The target was a putative Fis-like DNA-binding protein from a Betaproteobacteria bacterium.

Target sequence: MSQNSGRPPRPEDTGIDETIRRSLDQYFKTLDGQQPHALYDMVIQAVERPLLDYVLAHYQGNISHAANALGITRNTLRKKLAQHQRSPAAISQRRASHSA

Starting minibinder: QSIYDLILAMTKEQLEKVVKRFFKEAKGKEGEMQATLRKARKVASGELSSFSTAIHVEHIMSSLREMAAKAKGLKSPEAINAYVAKALEEALAQ

Predicted starting complex, target first:
Amino acid sequence: MSQNSGRPPRPEDTGIDETIRRSLDQYFKTLDGQQPHALYDMVIQAVERPLLDYVLAHYQGNISHAANALGITRNTLRKKLAQHQRSPAAISQRRASHSA
Amino acid sequence: QSIYDLILAMTKEQLEKVVKRFFKEAKGKEGEMQATLRKARKVASGELSSFSTAIHVEHIMSSLREMAAKAKGLKSPEAINAYVAKALEEALAQ
Repeated sequence: MSQNSGRPPRPEDTGIDETIRRSLDQYFKTLDGQQPHALYDMVIQAVERPLLDYVLAHYQGNISHAANALGITRNTLRKKLAQHQRSPAAISQRRASHSA
Repeated sequence: QSIYDLILAMTKEQLEKVVKRFFKEAKGKEGEMQATLRKARKVASGELSSFSTAIHVEHIMSSLREMAAKAKGLKSPEAINAYVAKALEEALAQ
């Protein structure tokens, strides 16, 4: 079946733009007409989780360094980690076990 | 272990059973349950990209939290998350 979008992908569209577009297409297809759940927050949470995981692992669980790199306060970072049910110790252990 | 990670550890059958249990207990809408089940099946298939998986899991988490809050009268995010996490852990042990 031919694609009928009328616009070929641009080089920058092969990255995150295309990933978001394809993922939302699948998401709406599986909704099958039902209402989405707070779509903005859902997408932001989906990006935020790996961002926080990466930065915490990079700084070995150091909240102060991670918060500074993220450009947010330590208190804000702690709140986001709690929302994602993450701890600095668990993230440090996760990095260590992954590095094999 | 986070609710996100617990969902990813579940088989299709385990996750579907939990979704059905939550919607039954809350007397949730059939259409919303079926949409959540379709997303659960897609996640369990292993065929989604990691970002698509994340979006689908976020919807499933939101559905389970909403149903838990409704069925159990829970209001605080901490209580809701604790209830959902416990139910997922129990389902994984089966």

Every structure and binding outcome here was predicted by computer, and none was measured.

## Variant 1

Changing binder Ile3 to Arg, Ile55 to Gly and Glu66 to Leu made binding far less likely, by the model, so the starting design remained the template for further edits. No reliable complex emerged. Ile55 had rested against target Tyr27, Met42, Val43 and Ala46. Glycine would leave that hydrophobic patch uncovered and loosen the helix, though the other edits may have contributed.

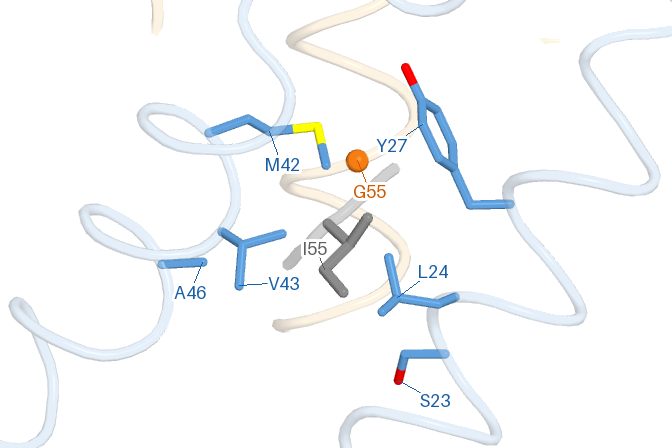
Ile55 to Gly, with the old residue gray, the new orange and target residues, including Tyr27 and Met42, blue. Dashes in these pictures mark polar contacts in a single prediction; the text counts only contacts that most of the models share.

## Variant 2

With Arg38 to Lys, Lys39 to Glu and Phe51 to Ile, the design was expected to be a far weaker binder and was discarded. The model could not place it with confidence. Arg38 and Lys39 had hydrogen-bonded to the target backbone, while Phe51 had spanned target Thr19, Ile20, Ser23, Ala46 and Val47. Disturbing either site could explain the decline.

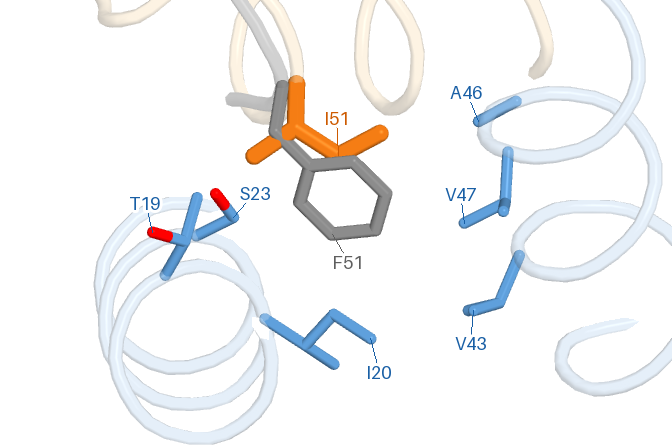
Phe51 to Ile, beside target Thr19, Ile20 and Val47.

## Variant 3

Met10 to Ala, Lys39 to Gln and Ser49 to Asp gave a design expected to be a stronger binder, which became the template. Asp49, in a loop, formed a salt bridge with target Arg22. Gln39 lost lysine's hydrogen bonds but still lay against target Thr30, and position 10 made no lasting contact. The new charge pair was a plausible source of the gain, but was not tested alone.

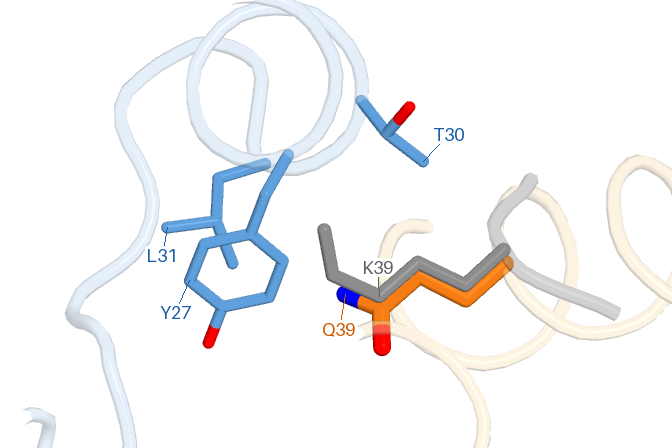
Lys39 to Gln, near target Tyr27, Thr30 and Leu31.

## Variant 4

The model rated Tyr4 to Gly, Ser52 to His and His56 to Ser as far less likely to bind, and the template stood. No dependable binding arrangement was found. Tyr4 had leaned on target Arg49, Ser52 had hydrogen-bonded to target Ser23, and His56 had covered target Gln26, Tyr27 and Thr30. Removing two rings while enlarging a small residue probably spoiled the fit.

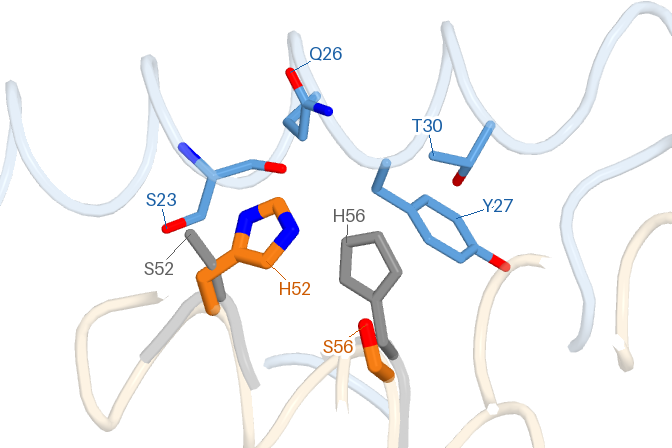
His56 to Ser and Ser52 to His, facing target Ser23, Gln26, Tyr27 and Thr30.

## Variant 5

After Gln1 to Met, Lys42 to Ala and Ala87 to Ser, predicted binding was about the same, and the edits were not kept. Positions 1 and 87 had no steady partners, and position 42 only grazed target Thr30 with either side chain, so little seemed at stake.

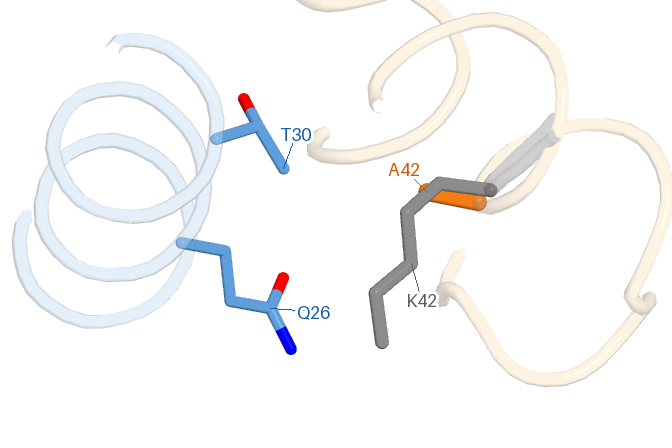
Lys42 to Ala, near target Gln26 and Thr30.

## Variant 6

Combining Arg38 to Ala, His59 to Trp and Asn81 to Ser was expected to give a much weaker binder, leaving the template in place. Alanine could not reproduce arginine's hydrogen bonds to the backbone of target Thr30 and Leu31. Trp59 still touched target Tyr27 and Met42, but lost the hydrogen bond to that tyrosine and the contacts with target Pro36 and His37. Either set of losses may have mattered, whereas position 81 stayed peripheral.

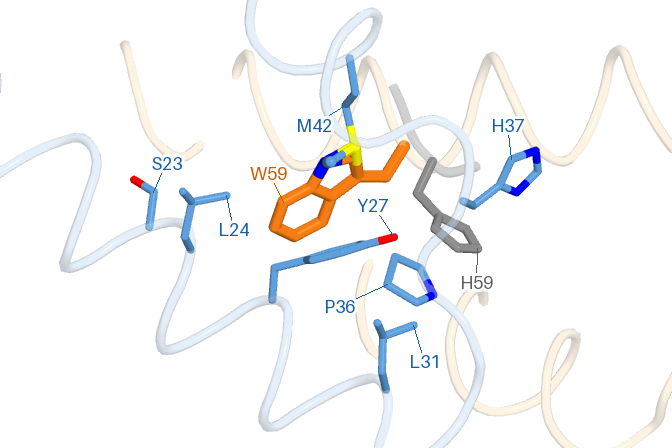
His59 to Trp, among target Tyr27, Pro36, His37 and Met42.

## Variant 7

Asp5 to Glu, Ala54 to Leu and Glu58 to Val left the design far less likely to bind, by the model, and were dropped. Glu5 kept the salt bridge to target Arg86 and added one to target Arg94, but Val58 gave up the bridge to target Arg49. That loss, or crowding where the larger Leu54 met target Ala46, may have been responsible.

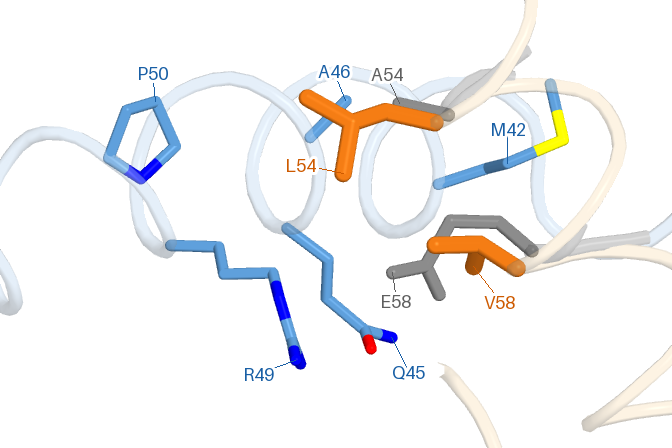
Glu58 to Val and Ala54 to Leu, opposite target Met42, Ala46 and Arg49.

## Variant 8

The variant carrying Ser2 to Gln and Ser62 to Leu was expected to be a weaker binder and was set aside. Gln2 preserved the hydrogen bond to target Arg86. Leu62 traded serine's hydrogen bond to target His37 for contact with target Met42, perhaps a poor exchange at a partly polar edge.

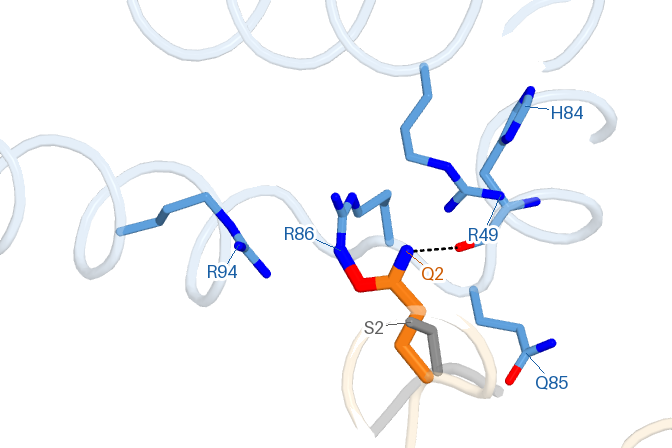
Ser2 to Gln, beside target Gln85 and Arg86.

## Variant 9

With Ser2 to Asp, His56 to Phe and Asn81 to Asp, binding was about as likely as before, by the model, so the template stayed. Phe56 lost the hydrogen bond to target Thr30 yet covered the same residues as histidine, suggesting that the ring mattered more. Asp2 exchanged a hydrogen bond to target Arg86 for a salt bridge to target Arg94, and Asp81 had no steady partner.

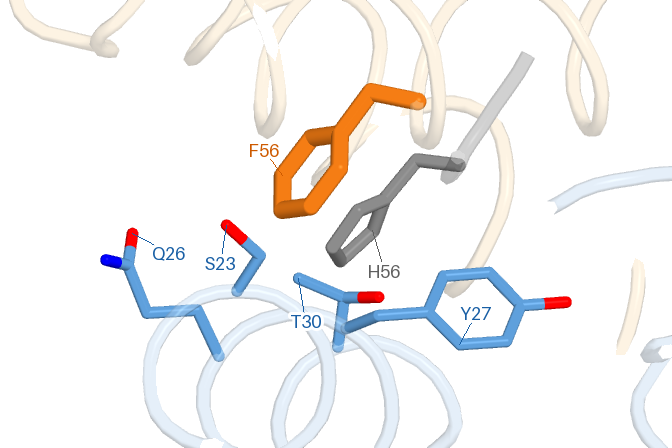
His56 to Phe, against target Gln26, Tyr27 and Thr30.

## Variant 10

Ala35 to Gly, Gln39 to Arg and Ile55 to Leu were predicted to make a far weaker binder and went no further. Gly35 lost most of its contact with target Gln34, and Arg39 stayed against target Thr30. Leu55 kept isoleucine's partners and also reached target Leu24. These contacts did not readily explain so large a drop, although glycine may have destabilized its helix.

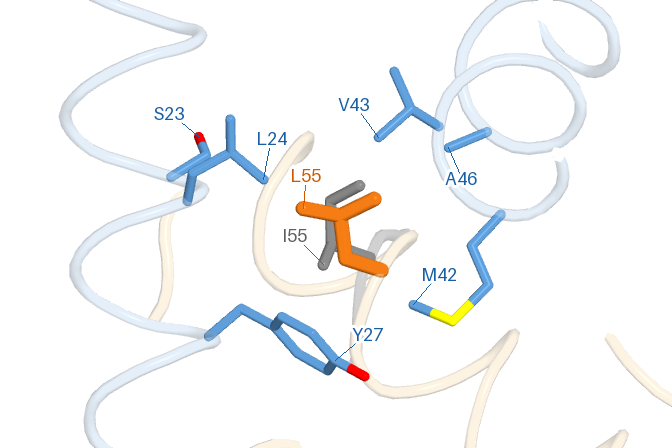
Ile55 to Leu, among target Leu24, Tyr27, Met42 and Val43.

## Variant 11

Pairing Ser2 to Asp with His56 to Pro made binding much less likely, by the model, and the template was retained. Pro56 lost the ring's contacts, while Asp2 only brushed target Gln85 and Arg86. Since Asp2 had been tolerated in variant 9, the likelier cause was proline, which tends to break helices.

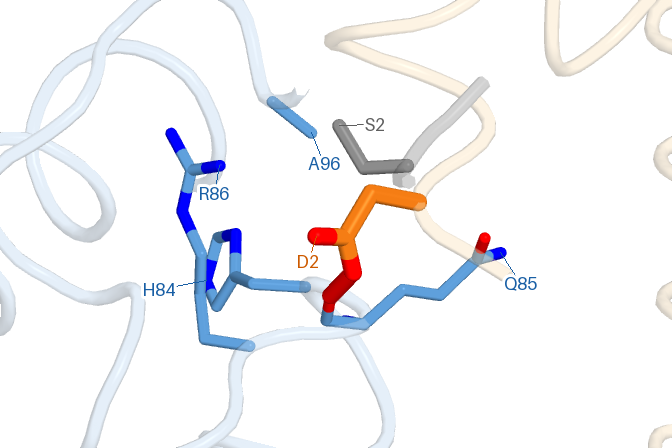
Ser2 to Asp, near target Gln85 and Arg86.

## Variant 12

Gly31 to Thr together with Ser52 to Asn was expected to yield a weaker binder and was not adopted. Position 31 remained at the margin, by target Gln34. Asn52 held target Ser23 through a backbone hydrogen bond and spread onto target Gln26, so the smaller serine may simply have fitted better.

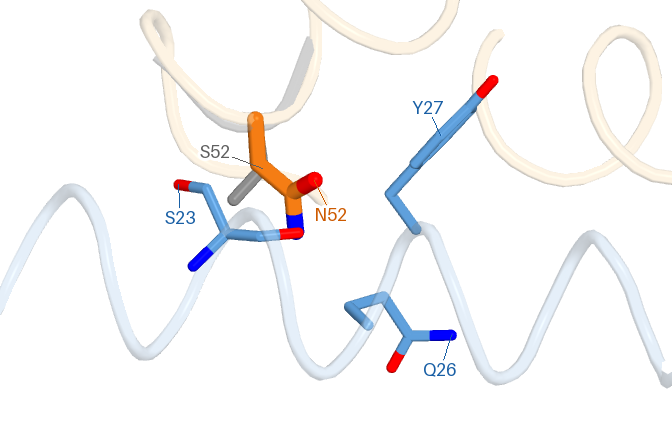
Ser52 to Asn, facing target Ser23, Gln26 and Tyr27.

## Variant 13

Lys12 to Glu, Glu47 to Lys and Ser50 to Asp left predicted binding essentially unchanged and were not carried forward. None of these positions engaged the target steadily before or after, which probably explained their tolerance of altered charge.

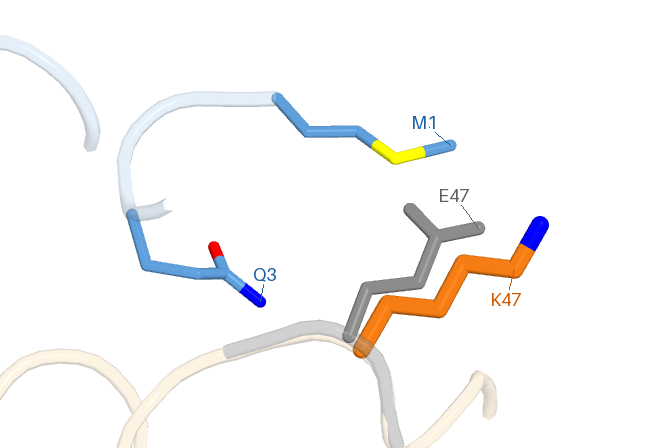
Glu47 to Lys, with target Met1 and Gln3.

## Variant 14

With Gln39 to Ala and Ser62 to Arg, the design was more likely to bind, by the model, and became the template. Arg62 lay against target Ala38 instead of bonding to target His37. Ala39 scarcely reached target Thr30, but binder Ala35 and Arg38 regained contact with target Leu31 and Asp32, respectively. A smaller residue at 39 may have let that helix settle, though the two edits were not separated.

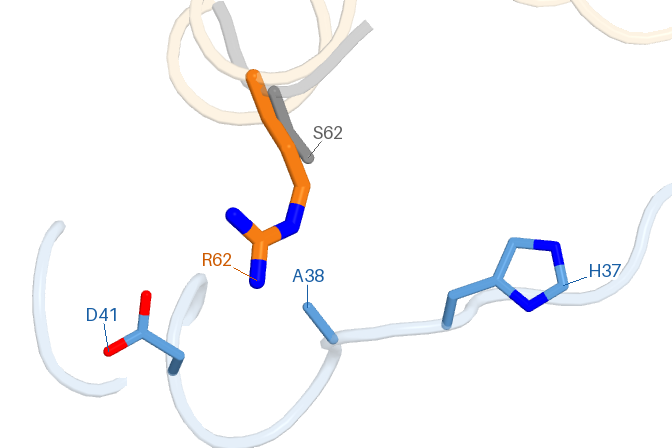
Ser62 to Arg, beside target His37, Ala38 and Asp41.

## Variant 15

Changing Asp49 to Asn, Phe51 to Ile and Arg62 to Met was expected to weaken the binder, so the template held. Neutral Asn49 replaced the salt bridge to target Arg22 with a hydrogen bond to target Ser23. Ile51 no longer reached target Ile20, Ala46 or Val47, and Met62 shifted onto target His37 and Met42. The lost charge pair and reduced hydrophobic coverage were both plausible causes.

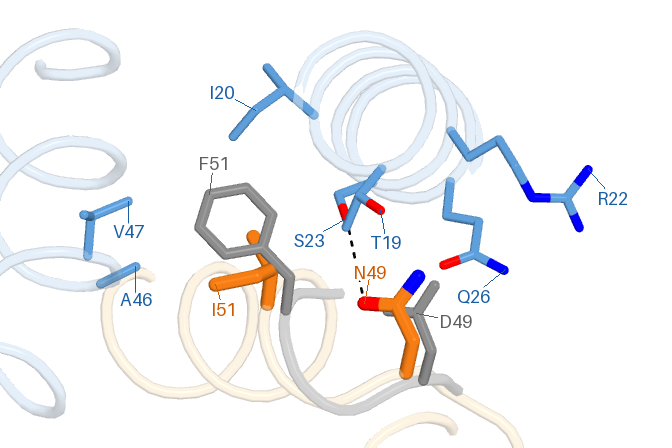
Phe51 to Ile and Asp49 to Asn, near target Ile20, Arg22, Ser23 and Val47.

## Variant 16

The model found Arg38 to Asn, Leu48 to Glu and His56 to Tyr about as likely to bind as the template, which was kept. Asn38 retained a hydrogen bond to the backbone of target Thr30, and Tyr56 bonded to that threonine while resting on target Tyr27. Both apparently preserved enough of the old roles, and Glu48 had no steady contact.

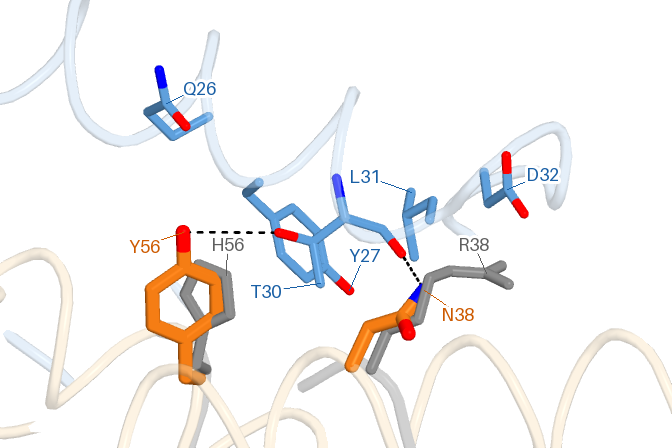
His56 to Tyr and Arg38 to Asn, around target Tyr27, Thr30 and Leu31.

## Variant 17

Asp5 to Glu, Gly31 to Ala and Asn81 to Asp gave a binder expected to be of similar strength, and the template was unchanged. Glu5 maintained the salt bridge to target Arg86, suggesting that either acid served. Ala31 gained contact with target Gln34 as binder Ala35 lost it, and position 81 remained marginal.

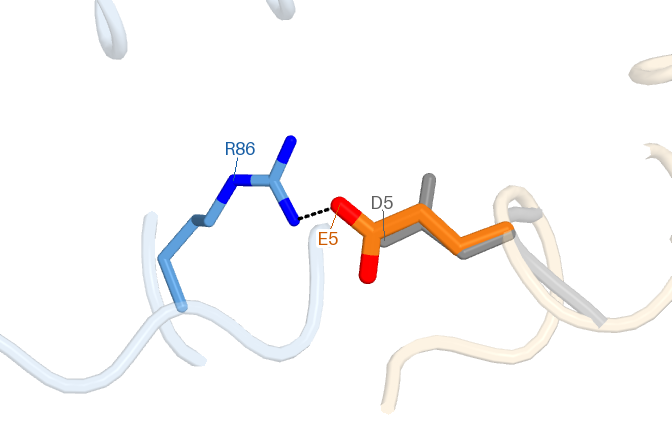
Asp5 to Glu, beside target Arg86.

## What the predictions favored

The best design was variant 14, expected to be a far stronger binder than the start. Its net edits were Met10 to Ala, Lys39 to Ala, Ser49 to Asp and Ser62 to Arg.

Final sequence: QSIYDLILAATKEQLEKVVKRFFKEAKGKEGEMQATLRAARKVASGELDSFSTAIHVEHIMRSLREMAAKAKGLKSPEAINAYVAKALEEALAQ

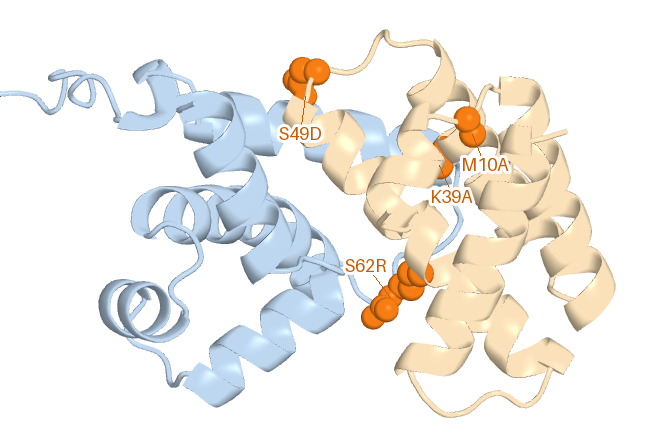
The final complex, with the target pale blue, the binder pale orange and side chains that differ from the start as orange spheres.

Because edits came in groups, the preferences at single positions were inferred. Along the binder's fourth helix, the predictions favored Phe51 and Ile55 on the target's hydrophobic face, small residues at 52 and 54, an aromatic ring at 56, and His59 bonded to target Tyr27. Around that core, they favored acids at 5, 49 and 58, opposite target Arg86, Arg22 and Arg49, respectively. They also favored a hydrogen-bond donor at 38 that reached the target backbone, and Ala39 paired with Arg62.

The changes to avoid, by the model, were glycine or proline in the contacting helices, aliphatic replacements for Phe51 or Arg62, extra bulk at 52, 54 or 59, and removal of the acids facing the target's arginines.